# A nanobody against a fungal CENP-V/GFA domain, change by change

The target is a CENP-V/GFA domain-containing protein from Ascomycota, possibly just one domain of it: MRTGYCEVPHTDRGNHSVAGIVTDEFLDFSASRGNDLRQAGLTNGCKWCLCVSRWKEAFDARTGDADPKVPKVVLRATNESALKGVPIDALTKFAVDAEAPNATSSS

The starting binder is a nanobody (VHH): DVQLQESGGGLVQAGGSLRLSCAASGSIDDFFAGGWWRQAPGKEREFVARIIYDGTTHLADSVKGRFTISIDSAENTLALQMNRLKPEDTAVYYCFAIDDGNYWGQGTQVTVSS

Folding the sequences together gives this model.
Amino acid sequence: MRTGYCEVPHTDRGNHSVAGIVTDEFLDFSASRGNDLRQAGLTNGCKWCLCVSRWKEAFDARTGDADPKVPKVVLRATNESALKGVPIDALTKFAVDAEAPNATSSS
Amino acid sequence: DVQLQESGGGLVQAGGSLRLSCAASGSIDDFFAGGWWRQAPGKEREFVARIIYDGTTHLADSVKGRFTISIDSAENTLALQMNRLKPEDTAVYYCFAIDDGNYWGQGTQVTVSS
Repeated sequence: MRTGYCEVPHTDRGNHSVAGIVTDEFLDFSASRGNDLRQAGLTNGCKWCLCVSRWKEAFDARTGDADPKVPKVVLRATNESALKGVPIDALTKFAVDAEAPNATSSS
Repeated sequence: DVQLQESGGGLVQAGGSLRLSCAASGSIDDFFAGGWWRQAPGKEREFVARIIYDGTTHLADSVKGRFTISIDSAENTLALQMNRLKPEDTAVYYCFAIDDGNYWGQGTQVTVSS
């Protein structure tokens, strides 16, 4: 990502809106679901704009909040389009930056 | 349905250059990402390069500084410029593209003689 933000251009049918940090467990799981991101050259720890539906598949399949299959989320780089597929609470649960200004603003 | 077709492979002497192209049946600008893998005889496939929709590129260490990946919107192709080729670069090169699924080409042979 050049800007560090998932911009989600209008032609993005996959809604690659979730700024995630992939793990080997996610890469294996998502590949088993037909989304093999190792084919794009991703390895454990790579940042990627994930399809919201693919992130949700891992989230829904989690065995607990520490399950490494669910990619950590960078909220400030995640496009609002992700909220079409998952609630903000789900993203925040796995966020590395849960104190994003919008989340703590009281004005 | 997306189809990808590579071209530009062939035989070249070490130190030479080749430019591979990957043509897409749809608009190349509609993909989130595209790139190249290669497979030498008896070896596993090796990642070579990718480019994403915003122009950000990533190249494997083995080709960094020698290979360049680009999108040519006017020709509707994904290109791999390969300079200072070595015999170790000999392989079948496969184009890939990503949107909401993964797509692969059929491969093009590159042979680098010493």

The site combines target W48 and C49 on a strand, a helical stretch carrying Q39 and A40, and loops bearing P9, H16 and the charged R2, E7, D12 and R13. The nanobody meets it with its three binding loops, CDR1 to CDR3, and with framework residues W37, F47 and W104. Numbering runs sequentially along each chain and follows no antibody scheme.

Every structure and every shift in binding here is computed rather than measured. Each round changes the current lead, meaning the best binder so far, and is judged against it.

## The binding loops and their edges

Round 1 makes R50Y and Y53L in CDR2, and affinity will probably decrease. In the starting binder, R50 hydrogen-bonds to the backbone of target A40 and lies against target W48, while Y53 bonds to the backbone of target E7 and rests on E7 and P9. Leucine has no side-chain donor, and tyrosine lacks arginine's flexible reach. The variant cannot be placed reliably on the target, so the loss of those bonds is only an inference.

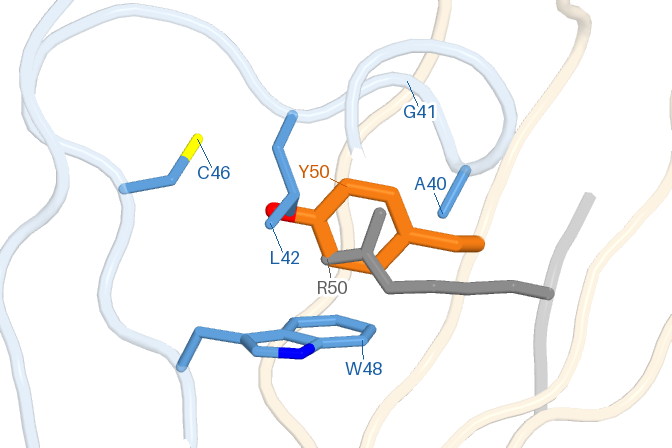
R50Y beside target A40, G41 and W48, with the old side chain in gray, the new one in orange and target residues in blue. These views use one predicted model apiece and draw its polar contacts as dashes; the description keeps to bonds found in a majority of the models.

Round 2 combines R50K, F96D and D99N, and predicted affinity goes down. In CDR3, F96 covers target A40 and D99 forms a salt bridge with target R13. The changes put a charge on a nonpolar contact, neutralize the bridging residue and shorten the side chain at 50. Any of these could explain why no dependable binding mode emerges.

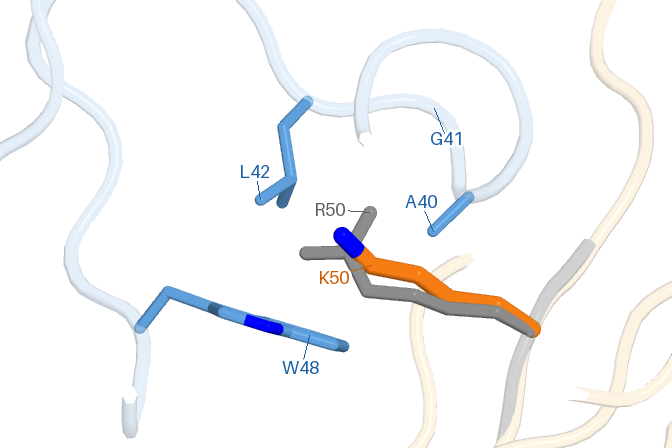
R50K, laid onto the earlier design's pose, near target A40, G41, L42 and W48.

In round 3, F31Y, D54E and G101R together help predicted binding greatly. Position 31 in CDR1 has no stable target contact before or after, E54 only grazes target M1, and R101 in CDR3 brings a positive charge near the likewise positive target R54. These contacts do not explain the gain.

Elsewhere, binder I98 now touches target Q39 and the backbone of binder Y103 bonds to it, while W104 loses its bond to that glutamine and T56 stops leaning on target R2. CDR3 may be better seated, but no single change can take the credit. All three pass into the current lead.

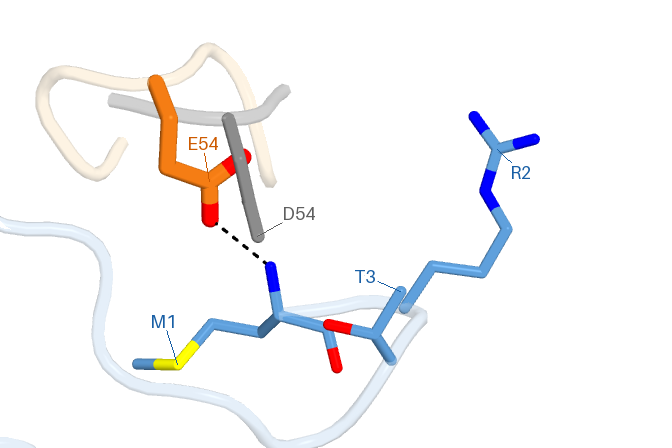
D54E next to target M1, R2 and T3.

## Around target W48

As a result of A33G, R50Q and I52F in round 4, expected affinity falls sharply. A33 in CDR1 and R50 and I52 in CDR2 all press against target W48. Removing a methyl group, shortening the arginine and adding a ring plausibly spoil the fit around that tryptophan, though the modelled complex is too uncertain to show how.

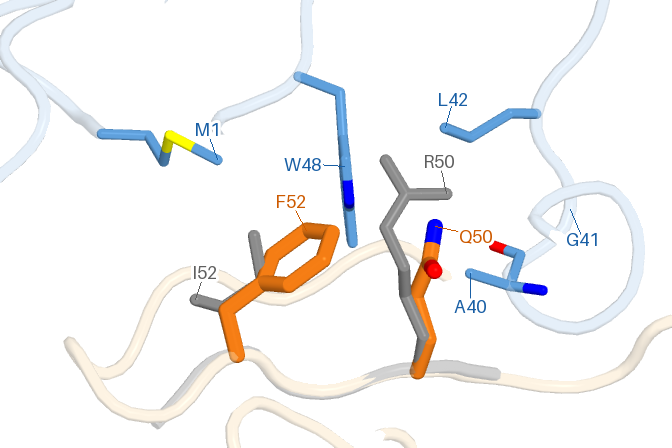
R50Q and I52F, laid onto the earlier design's pose, with target M1, A40 and W48.

With R50Y alone, in round 5, affinity will probably drop a long way. The variant finds no convincing position on the target, and this time the cost belongs to one change. Arginine can lay its chain along target A40 and W48 while donating a hydrogen bond to the A40 backbone. A rigid tyrosine ring apparently cannot do both jobs.

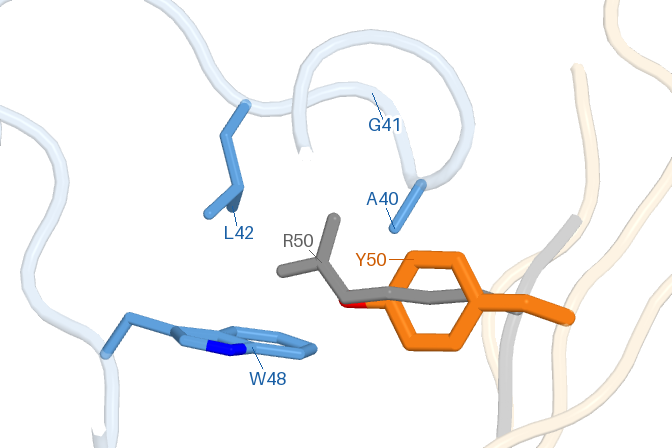
R50Y among target A40, G41, L42 and W48.

Round 6 tests I52Q, and the affinity prediction points down. Q52 still touches target W48, but a polar amide is probably a poorer partner for the indole ring than isoleucine's hydrocarbon. Farther off, binder I98 and Y103 lose their contacts with target Q39, while W104 regains its hydrogen bond there. A contact can survive a change while the design as a whole slips.

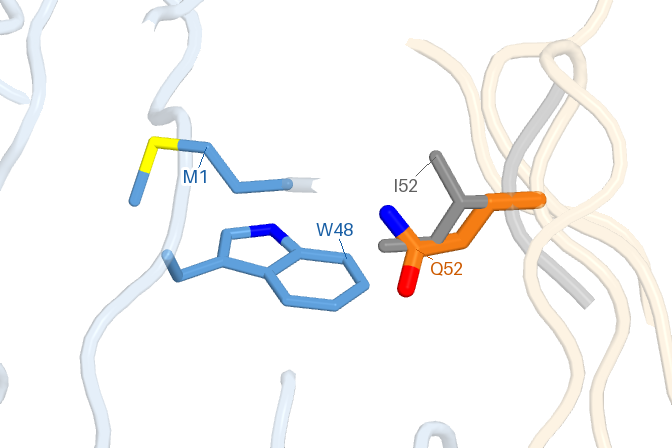
I52Q beside target M1 and W48.

The F32L and A97L changes of round 7 badly hurt predicted binding. In the current lead, F32 of CDR1 nestles against target H16, W48 and C49, whereas A97 of CDR3 only brushes target Q39. Leucine may cover too little at 32 or take up too much room at 97. Without a trustworthy structure or separate tests, both remain possible.

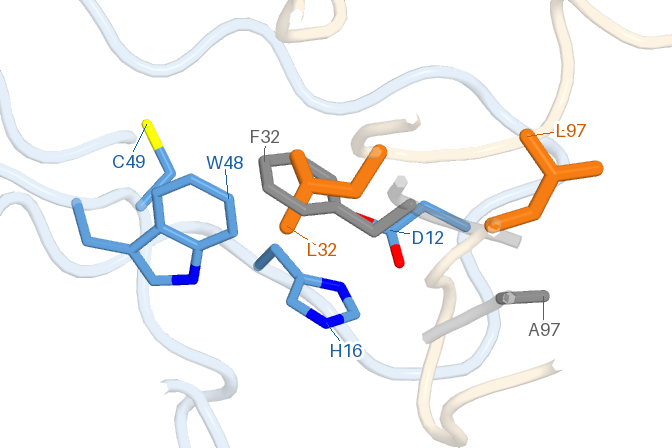
The F32L and A97L variant, with target D12, H16, W48 and C49.

With F32Y and I52L in round 8, computed affinity decreases. Y32 keeps target H16 and W48 but gives up C49, and although L52 still meets target W48, binder A33 no longer does. New contacts from binder D100 to target C51 and from the N102 backbone to target G34 do not compensate. Even an added hydroxyl and a shifted branch seem enough, together, to disturb this cluster.

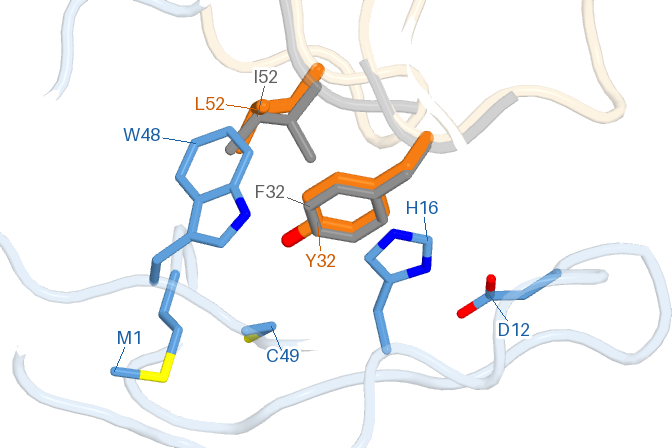
F32Y and I52L near target H16, W48 and C49.

## The Q39–A40 patch and the neighboring aromatic contacts

Round 9 brings R50Y, F96L and D100M, and affinity is expected to fall steeply. In the current lead, F96 spans target Q39 and A40, and the backbone of D100 in CDR3 bonds to target R54. The variant's placement is unresolved. Since R50Y is already very costly alone, this round says little about the other two changes.

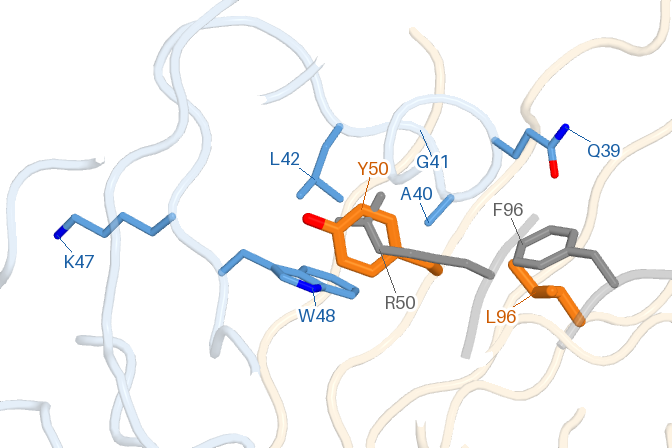
R50Y and F96L with target Q39, A40, G41 and W48.

For F32I, E54Y and T56R in round 10, the forecast is much lower affinity. Isoleucine removes the ring that faces target H16 and W48, and arginine replaces a small CDR2 threonine that touches target M1 and bonds to its backbone. Tyrosine adds bulk at 54, which only skims the same methionine. Lost aromatic contact or crowding could be responsible, but no reliable complex is available to tell.

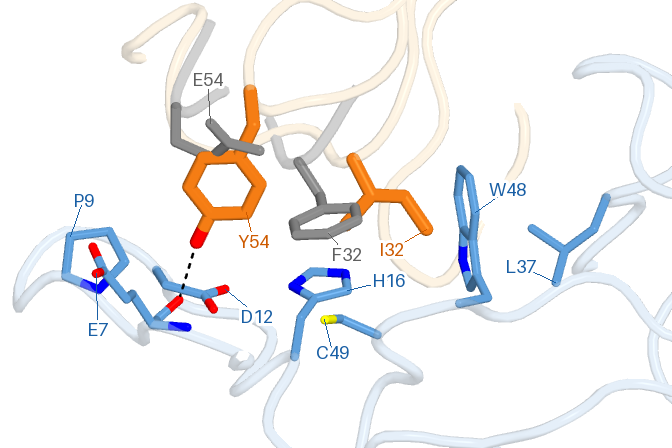
F32I and E54Y with target E7, P9, H16, W48 and C49.

In round 11, the CDR3 changes F96Y, A97T and N102R severely hurt modelled binding. All three positions border target Q39, and N102 hydrogen-bonds both to it and to the backbone of target D36. A short amide suits such close polar contacts, which a long arginine may overshoot, and the other two changes add hydroxyls nearby. Where this variant would sit is unclear.

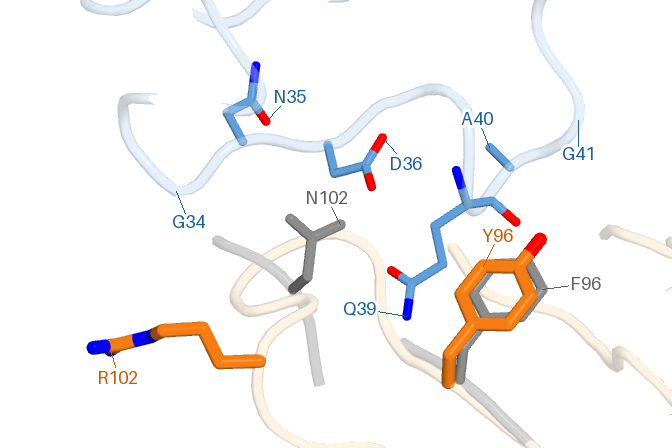
N102R and F96Y, laid onto the earlier design's pose, near target D36, Q39 and A40.

As a result of I52L and Y53L in round 12, predicted affinity decreases. L52 stays against target W48, but where Y53 rests on target P9, L53 makes only glancing contact with P9 and T11. Binder I98 and Y103 also let go of target Q39, although N102 gains a backbone bond to target G34. Aromatic rings stack well on proline, so losing the tyrosine may contribute.

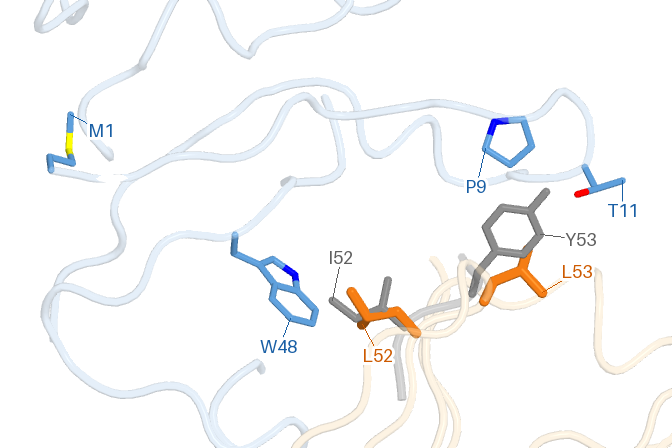
Y53L and I52L beside target M1, P9, T11 and W48.

Given D29S, F32L and I52V in round 13, affinity will probably be far lower. D29 in CDR1 hardly reaches target T11, so suspicion falls on the other two changes, which both shrink side chains that touch target W48. That reading is tentative, because the variant settles into no clear arrangement.

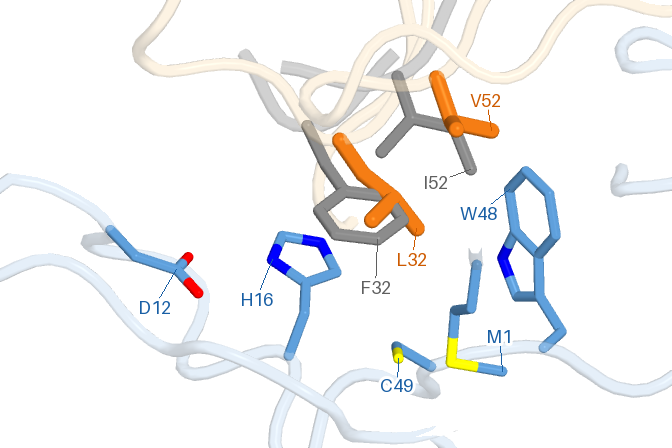
F32L and I52V near target H16, W48 and C49.

Round 14 isolates I52Y, and predicted affinity is sharply down. The snug contact of I52 with target W48 gives way to a complex that cannot be modelled with confidence. Tyrosine is probably too large for the space. Taken with I52Q, this suggests that position 52 needs a side chain that is both compact and nonpolar.

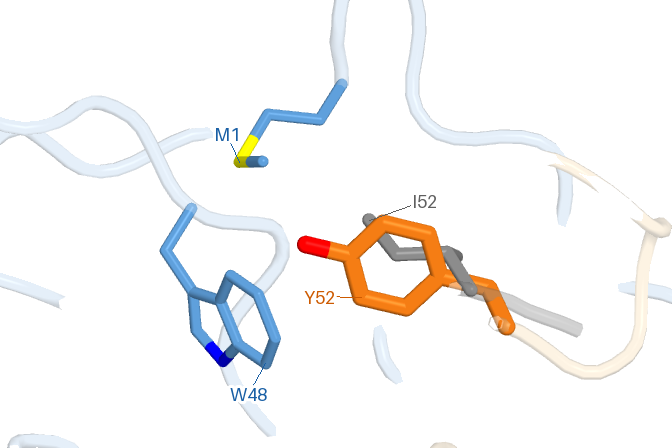
I52Y next to target M1 and W48.

The lone F96T change in round 15 greatly hurts expected binding. Phenylalanine offers a broad nonpolar face to target Q39 and A40, and the much shorter threonine probably cannot reach across. No well-defined complex remains, which suggests that this ring helps seat the nanobody on the helical stretch.

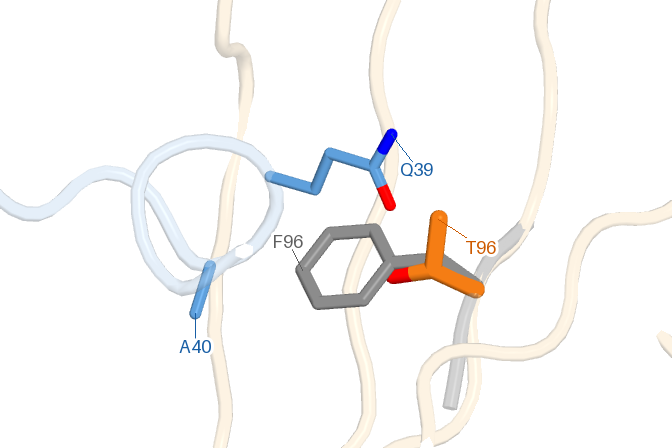
F96T facing target Q39 and A40.

## The target's N-terminal loops

As a result of D30E and E54D in round 16, predicted affinity increases. D30 in CDR1 only skirts target T11 and R13, whereas E30, one methylene longer, forms a salt bridge with R13. Position 54 returns to its original aspartate, which here lies against target M1 and hydrogen-bonds with target R2. Neither change alters charge, so reach and geometry are the likely cause, though their shares cannot be separated. Both join the current lead.

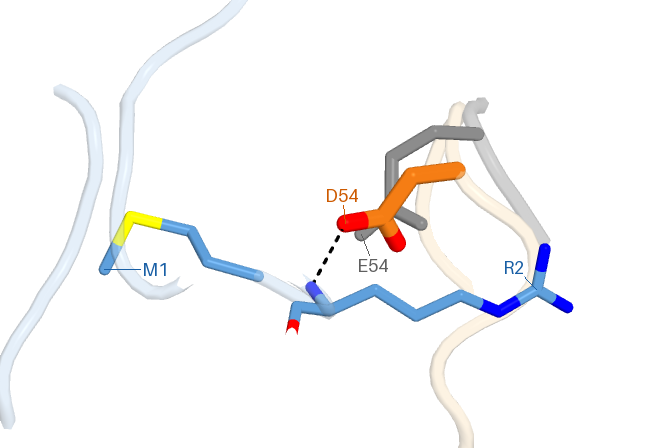
E54D beside target M1 and R2.

With Y53R in round 17, affinity will probably increase. R53 preserves the tyrosine's hydrogen bond to the backbone of target E7 and its contact with target P9. It no longer lies against E7, but it reaches target D12 and forms a salt bridge. Arginine seems to do most of the old job while adding a complementary charge, and it is carried forward.

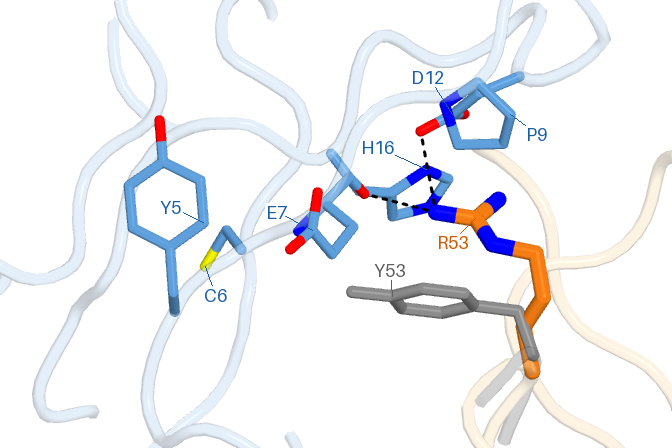
Y53R among target E7, P9, D12 and H16.

Round 18 pairs R50M with D54T, and computed affinity is far down. Methionine is long and flexible but cannot replace R50's hydrogen bond to target A40, while threonine removes a negative charge beside target R2. Either loss could matter, and the variant yields no credible structure to distinguish them. The current lead stands.

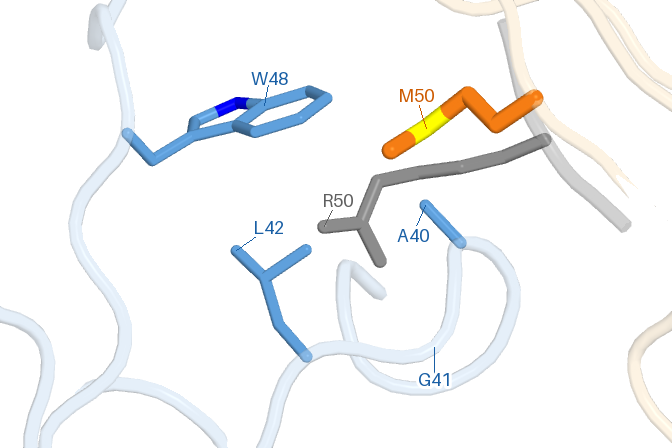
R50M near target A40, G41, L42 and W48.

## The whole interface

The best design overall comes from round 17: DVQLQESGGGLVQAGGSLRLSCAASGSIDEYFAGGWWRQAPGKEREFVARIIRDGTTHLADSVKGRFTISIDSAENTLALQMNRLKPEDTAVYYCFAIDDRNYWGQGTQVTVSS

It differs from the start by D30E, F31Y, Y53R and G101R. It is predicted to bind far better, and its interface is modelled with confidence.

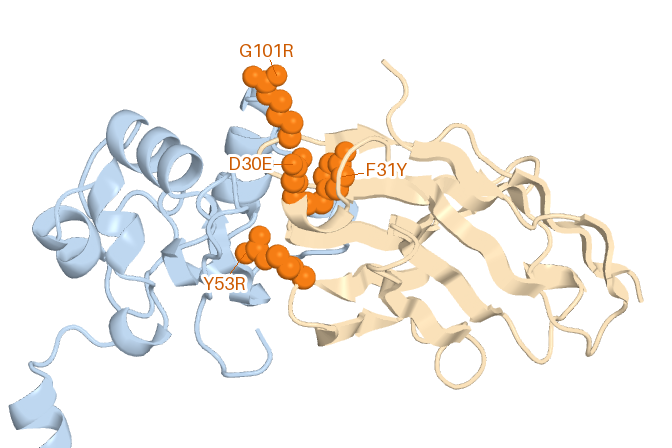
The final complex, with the target in pale blue, the binder in pale orange and the side chains that differ from the start as orange spheres.

The predictions favor a close fit around target W48, supplied by binder F32, A33, R50 and I52. Position 50 suits arginine, which also bonds to the backbone of target A40, and position 52 suits the compact, nonpolar isoleucine. Phenylalanine at 32 and alanine at 33 look preferable too, although they are only ever changed alongside other residues.

At target Q39 and A40, the predictions favor the ring of binder F96, supported by nonpolar I98, the amide of N102, the backbone of Y103 and the framework aromatics. Along the target's loops they favor complementary charges with enough reach: binder E30 and D99 for target R13, R53 for target D12 and, less certainly, D54 beside target R2.

The changes to avoid, by these predictions, are replacing R50, putting a polar or bulky side chain at 52, and shrinking the rings at 96 and probably 32. The clearest room for better predicted binding lies in pairing the charges at the rim while leaving the central contacts intact.